Researcher: The target is a BLUF domain-containing protein from unclassified Bacterioplanoides, possibly one domain of it.

Target sequence: MPLVRLIYASKKTEDWNDSELESVIKSAQEHNHRHLVTGCLCFNRKYFMQCLEGSRSQVNLIYNRIIQDKRHKEVELMCYQYIDERDFGEWDMYYVPDSKITQELILKYSGVNDLDPYAMTNTGALRFLKEAVEQTSGIRT

Starting minibinder, 71 residues: SITYNILTAVKALFRYLMQQVDALAETGLVSPAEIRRIRRRIRRAFRPILRPLYAAAEEEMEEEEEEEEQQ

Here is the predicted structure of the unmutated complex.
């Protein structure tokens, strides 16, 4: 079974309600666990950026659902690659709010004071996510 | 499956340990830099355990699909 990594960026819709965040995270964690999918989700007031790792078939199914989800728009695929091992295998979905990320890290990869995934390269996005998990536990309190 | 159950249990232990590190961070007794180092060490310890568990769980999933196709 081929193992793949997918990274995408998207924009929150005007209707986005922050109260939805907890249920989105929990639902994704339960779904990912059942299907052996791992990864992380980083976000701020405007953007989402998510990494998914798992079998090619499961990652493709999840991505197809992601592009149809009305809670965000302008979904852009940043990276799709075959991998030999997971980078985020500890989590069904690692949760990284921008409040837990230093401005130093944001500026290093976005080039501006705000997290902007649309300004990142694919390797830059992966490196950003790997460094960001060092700054938080990925557990929402 | 037994492999899936073990994988689930190992990930639950990982979450528990990370929660304890968060509690330690909240005390202020340990610097943020040391907290990041502790988290990194926990992740490095769990990766070699998780890697073969994921591989075995994926193989079991493939075997179940093959058995269903043969029925």
């Amino acid at each position: 079974m081929p193992l793949v990594r997918l990274i995408y960026a998207s924009k929150k819709t005007e209707d986005w309600n922050d109260s939805e965040l907890e249920s989105v995270i929990k639902s994704a964690q339960e779904h990912n666990h059942r299907h052996l999918v791992t990864g992380c989700l980083c976000f701020n007031r405007k953007y989402f950026m998510q990494c998914l790792e798992g079998s090619r078939s499961q990652v493709n199914l999840i991505y197809n659902r992601i592009i149809q989800d009305k809670r965000h728009k302008e979904v852009e695929l940043m990276c799709y690659q075959y991998i030999d091992e997971r980078d985020f295998g500890e989590w069904d979905m690692y949760y990284v709010p921008d409040s837990k990320i230093t401005q130093e890290l944001i500026l290093k990869y976005s080039g501006v004071n705000d997290l902007d995934p649309y300004a990142m390269t694919n390797t830059g996005a992966l490196r950003f996510l790997k460094e960001a998990v060092e700054q938080t536990s990925g557990i929402r309190t | 499956s037994i492999t899936y159950n073990i994988l689930t249990a190992v990930k639950a232990l990982f979450r528990y340990l990370m929660q304890q590190v968060d509690a330690l961070a909240e005390t202020g007794l340990v610097s943020p830099a040391e907290i990041r180092r502790i988290r990194r060490r926990i992740r490095r310890a769990f990766r070699p355990i998780l890697r073969p568990l994921y591989a075995a769980a994926e193989e079991e999933m493939e075997e179940e699909e093959e058995e269903e196709e043969q029925q």

Where is the site?

Modeller: Two binder helices lie across the target's His33 to Thr38, Glu85 to Asp92, and Glu134 onward. All structures and effects on binding here are a model's predictions, not measurements. Each variant is compared with the template, the best design so far.

Researcher: Do T8A and F14Y, in the first helix, increase binding, decrease it or leave it unchanged?

Modeller: Predicted binding decreases. Tyr14 rests on the target's Glu90 and Trp91 as phenylalanine does. But Ala8 lacks threonine's hydroxyl, and both binder positions 8 and 4 lose hydrogen bonds to target His33, plausibly the cost.

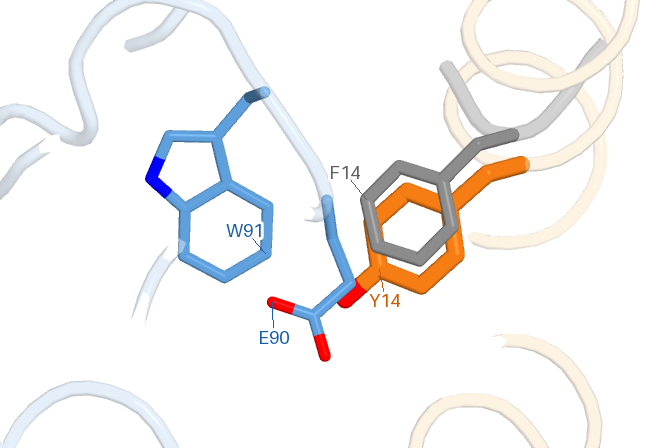
F14Y beside target Glu90 and Trp91, with the old side chain gray, the new orange and the target blue. The close-ups each come from a single predicted structure, whose polar contacts are dashed; the text goes by what most predictions agree on, which may be fewer bonds.

Researcher: Which way does binding move with F14M and, in the second helix, A57M?

Modeller: Sharply downward in the prediction, with no reliable placement. Flexible methionine may replace Phe14's ring poorly against target Trp91, or crowd target Leu36 where Ala57 fits.

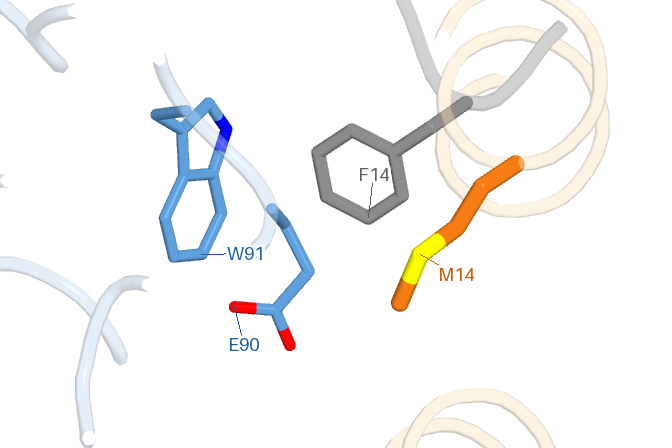
F14M with target Glu90 and Trp91.

Researcher: Would a variant with R39T and R51N, in the second helix, beat the template?

Modeller: Most likely, so it becomes the template. Thr39 keeps arginine's contact with target Ser137, while Asn51 gives up a salt bridge to target Glu85. The binder's Arg40 also loses one, but its Asp22 and Arg43 gain hydrogen bonds to the target backbone at Arg140 and Asp87. Shorter side chains may let the helices settle differently.

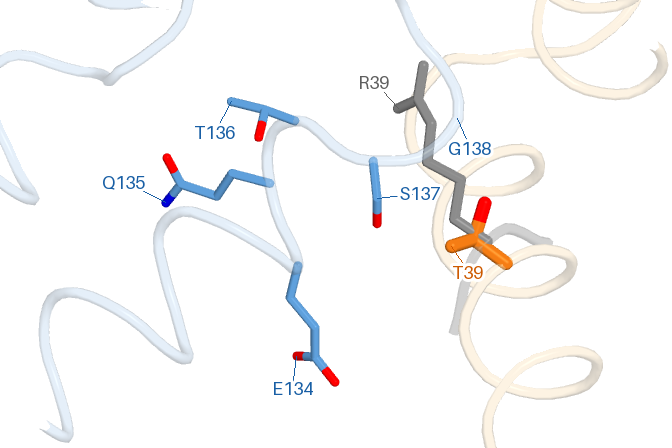
R39T with target Thr136, Ser137 and Gly138.

Researcher: Would Y4N with L7Y hurt binding?

Modeller: Yes, it's predicted to hurt badly, leaving the pose uncertain. The template's Tyr4 hydrogen-bonds to target His33 and covers Leu36, which Leu7 only grazes. Asparagine may be too small for that job, or Tyr7 too bulky.

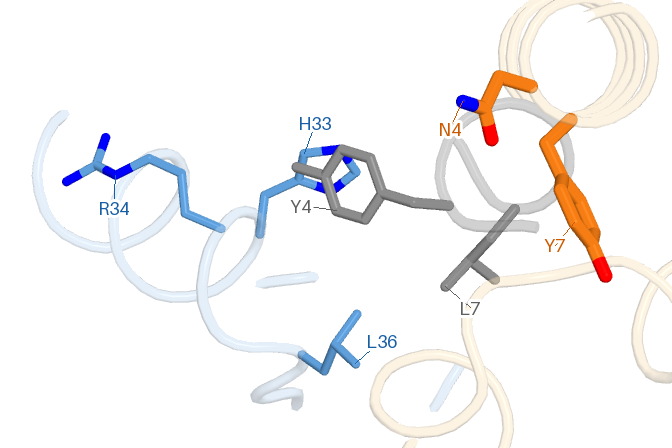
Y4N and L7Y overlaid on the template's pose, near target His33 and Leu36.

Researcher: How would you classify R47K, A57V and E58L?

Modeller: Expected binding is about unchanged, so the template stays. Lys47, still positive, keeps arginine's bonds to target Glu90 and the Asp87 backbone. Val57 and Leu58 maintain packing on target Leu36. Position 58 loses its salt bridge to target Arg86, while binder Arg40 regains one with Glu134.

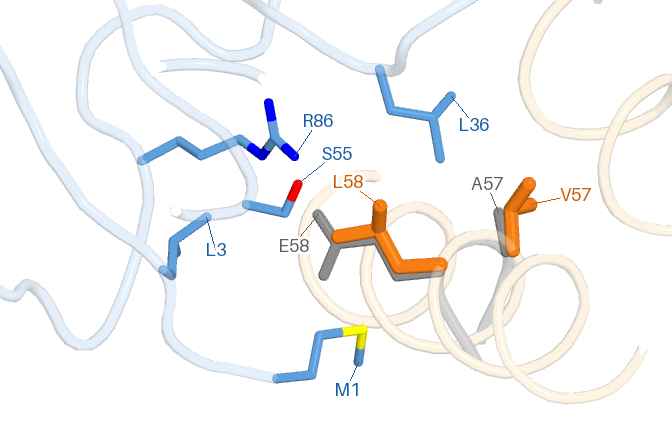
E58L and A57V near target Leu36 and Arg86.

Researcher: In which direction do T8Y, R36A and E62L take binding?

Modeller: Downward, by prediction, although Tyr8 adds a hydrogen bond to the target's His33 backbone. Ala36 drops a marginal contact with target Glu134, Leu62 cannot hydrogen-bond to target Met1, and binder Tyr54 leaves Leu36. The losses seem to outweigh the gain.

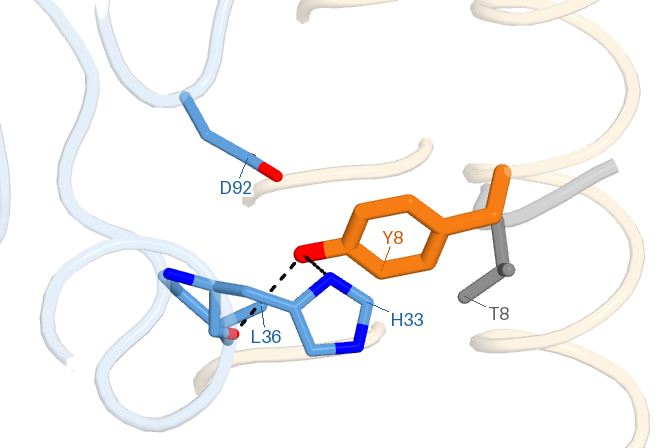
T8Y near target His33, Leu36 and Asp92.

Researcher: If built, would R43F with R47A outdo the template?

Modeller: Probably not; it would fall far short, with no dependable pose. Both arginines pair with target Glu90 and hydrogen-bond to the Asp87 backbone. Neither replacement can, which likely leaves this acidic loop unanchored.

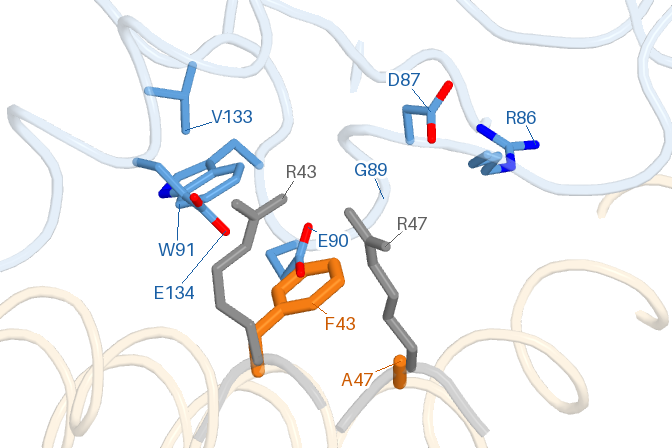
R43F and R47A overlaid on the template's pose, near target Asp87, Glu90 and Trp91.

Researcher: Would Y4W, K11D and Y54R do harm?

Modeller: Yes, severe harm is predicted, and the placement is unclear. The template's Tyr4 holds target His33, Lys11 pairs with Asp92, and Tyr54 nestles among Leu36, Thr38, Arg86 and Gly89. Asp11 and Arg54 could each face a like charge, though no substitution is isolated.

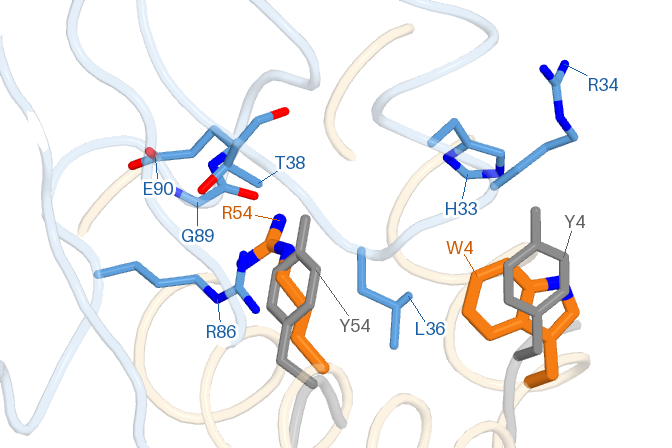
Y54R and Y4W overlaid on the template's pose, near target His33, Leu36 and Arg86.

Researcher: Is binding increased, decreased or unchanged by Y4R, R47I and E58Y?

Modeller: Greatly decreased, as modelled. Arg4 trades ring packing on target His33 for backbone hydrogen bonds, and Tyr58 swaps the Arg86 salt bridge for broader packing. Ile47 loses both polar links to the target's acidic loop. Since the lysine variant holds up, charge there probably matters.

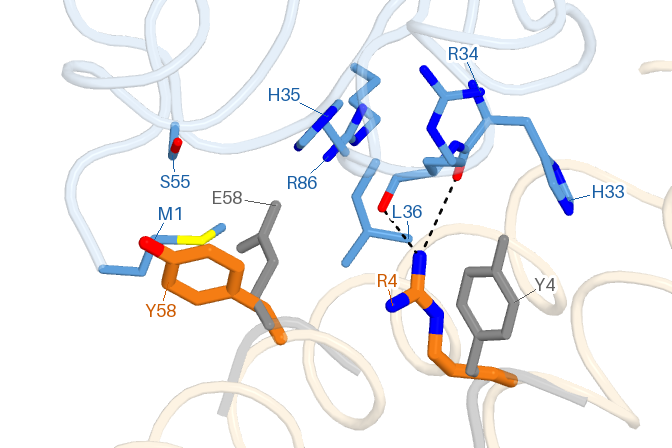
E58Y and Y4R near target Met1, His33 and Leu36.

Researcher: Which way for T8L, R40H and M61Y?

Modeller: Steeply downward, in the prediction. Leu8 cannot hydrogen-bond to target His33, and His40 retreats from Glu134. Tyr61 turns from target Leu36 to Gln58, while binder Tyr54 and Ala57 also leave Leu36. That end of the interface apparently loosens.

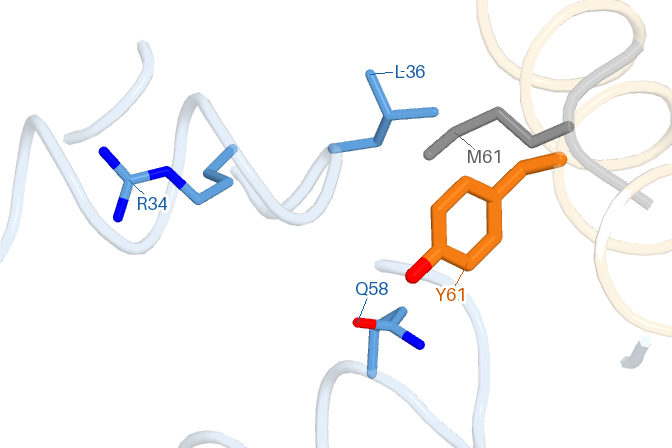
M61Y near target Leu36 and Gln58.

Researcher: Would T39R, N51R and M61A together beat the template?

Modeller: Probably not; they would fall short. Arg51 recovers its salt bridge to target Glu85, but Arg39 only skims Ser137, where threonine packs, and Ala61 is too short for Leu36. Restoring that bridge appears insufficient.

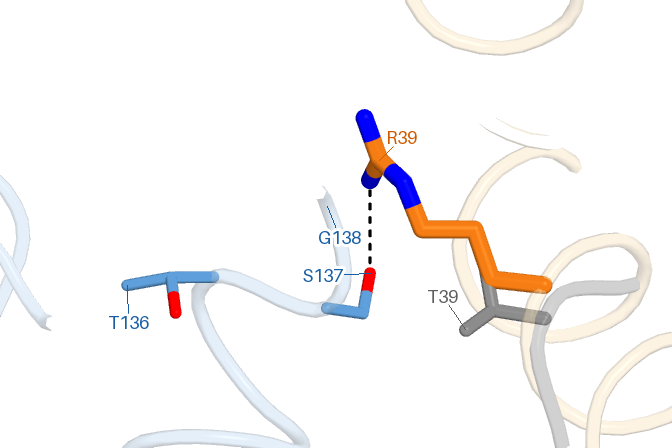
T39R with target Thr136, Ser137 and Gly138.

Researcher: Would R40K, R43I and E58R hurt?

Modeller: Yes, they're predicted to. Lys40 drifts from target Glu134. Ile43 still packs on target Glu90 and Trp91 but loses arginine's salt bridge and hydrogen bond. Arg58 reaches the target's Met1 backbone yet puts positive charge beside Arg86, a likely penalty.

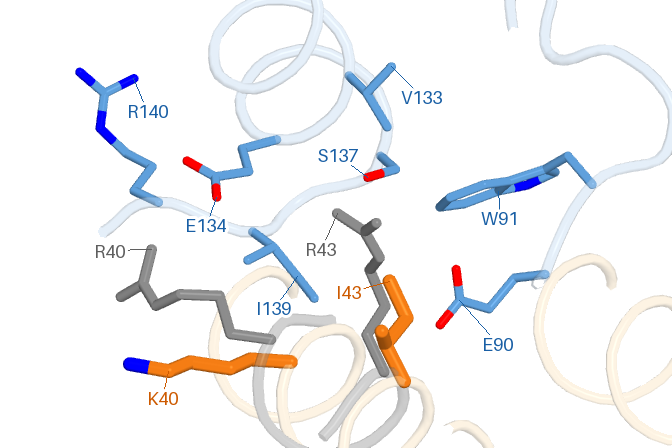
R43I and R40K near target Glu90, Trp91 and Glu134.

Researcher: How do you classify A55D, E59R and M61R, late in the second helix?

Modeller: Predicted binding increases, making this the template. Positions 55 and 59 have no lasting target contact before or after, though Asp55 and Arg59, a turn apart, might pair and steady the helix. Arg61 moves from target Leu36 to polar Gln58. Binder Glu58 loses its salt bridge, while Met18, Glu26 and Ile35 gain packing on target Ser137, Arg140 and Gly138. The contacts don't reveal which substitution is responsible.

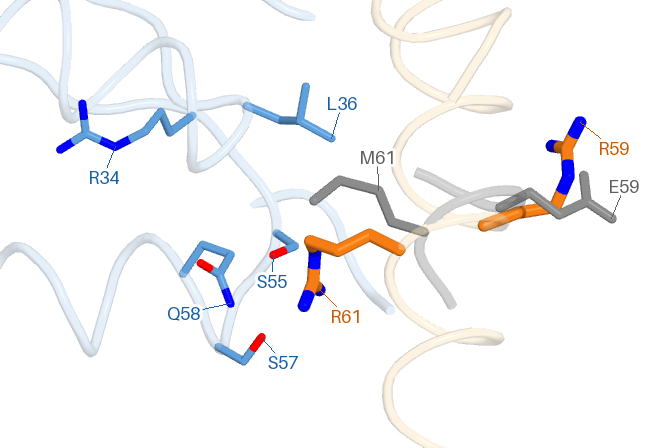
M61R and E59R near target Leu36 and Gln58.

Researcher: Any directional change with E26T and E62L?

Modeller: Essentially none is predicted, so the template stays. The shorter Thr26 hardly reaches target Arg140, and Leu62 keeps glutamate's packing on target Met1 without its hydrogen bond. These edge contacts look dispensable.

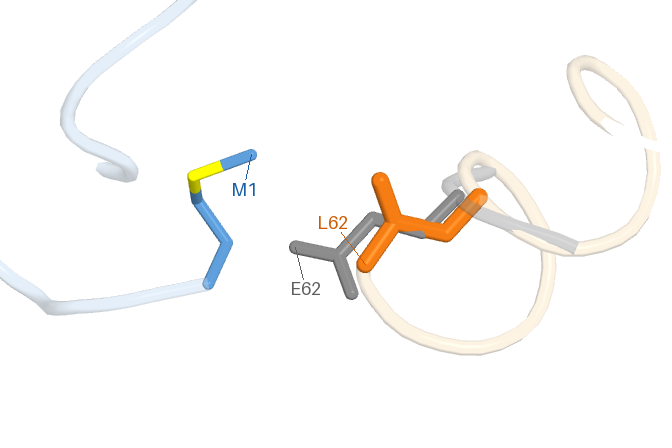
E62L beside target Met1.

Researcher: Would T39R with R61M come out ahead?

Modeller: Probably not; it would fall short. Arg39 packs on target Ser137, closer than threonine now sits, and Met61 adds target His35 and Leu36 to Gln58. Yet the binder's Met18, Glu26 and Ile35 lose their packing. Both variants restoring Arg39 fare worse, suggesting a preference for threonine, though neither isolates it.

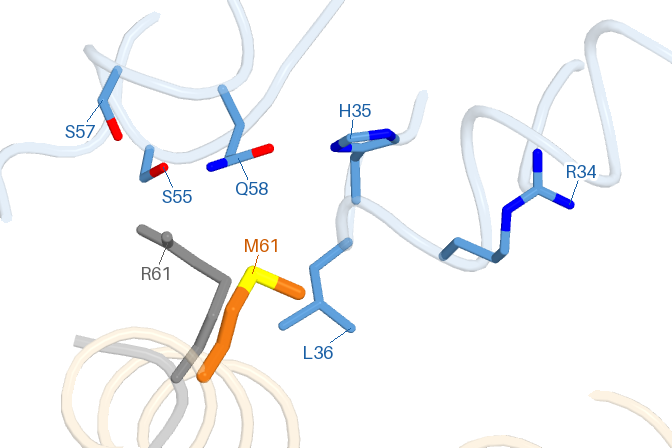
R61M near target His35, Leu36 and Gln58.

Researcher: Would F14H, M18G and R43E hurt binding?

Modeller: Yes, heavily in the prediction, and no trustworthy pose emerges. His14 puts a more polar ring where phenylalanine meets target Trp91, Gly18 removes the side chain touching target Ser137, and Glu43 would probably repel target Glu90, arginine's partner.

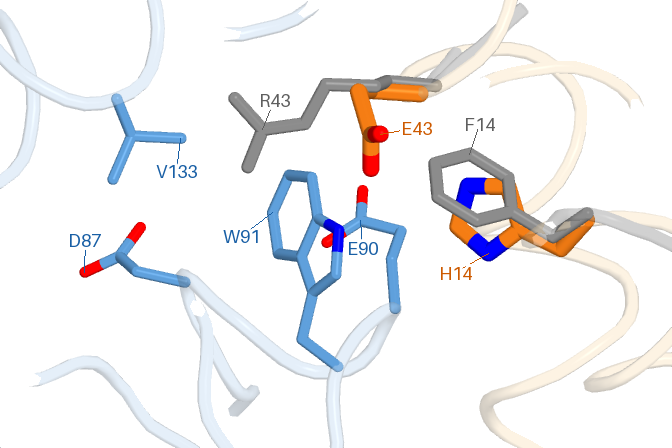
R43E and F14H overlaid on the template's pose, near target Glu90 and Trp91.

Researcher: Which design is best overall?

Modeller: The one carrying R39T, R51N, A55D, E59R and M61R. It has a confidently modelled interface and is predicted to bind far better than the start.

Final sequence: SITYNILTAVKALFRYLMQQVDALAETGLVSPAEIRRITRRIRRAFRPILNPLYDAAEREREEEEEEEEQQ

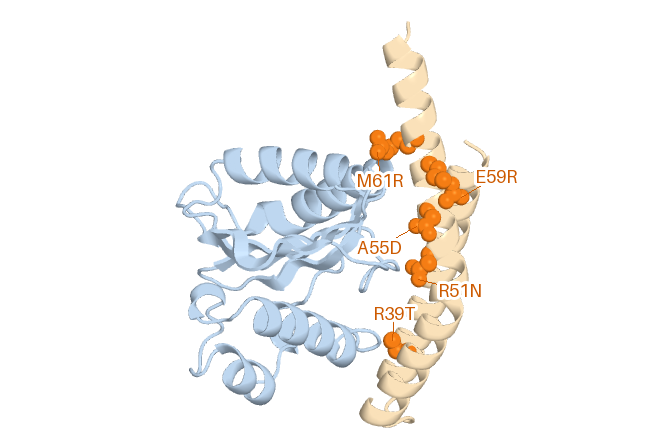
The final complex, with the target pale blue, the binder pale orange and side chains differing from the start as orange spheres.

Researcher: What does this target want from a binder?

Modeller: The predictions favor keeping the central contacts, although grouped substitutions blur individual credit. They favor positive side chains at binder positions 43 and 47 for target Glu90 and Asp87, with lysine tolerated at 47, and Lys11 opposite Asp92. They favor aromatic binder residues: Tyr4 on His33 and Leu36, Phe14 on Glu90 and Trp91, and Tyr54 between Leu36 and Gly89. Binder Thr8 supplies a further hydrogen bond to His33.

Around that core, the best design has short polar residues at 39 and 51, and Asp55, Arg59 and Arg61, while 26 and 62 appear tolerant. The predictions argue against stripping charge from 43 or 47, replacing those aromatics, or placing like charges beside target Arg86, Glu90 or Asp92.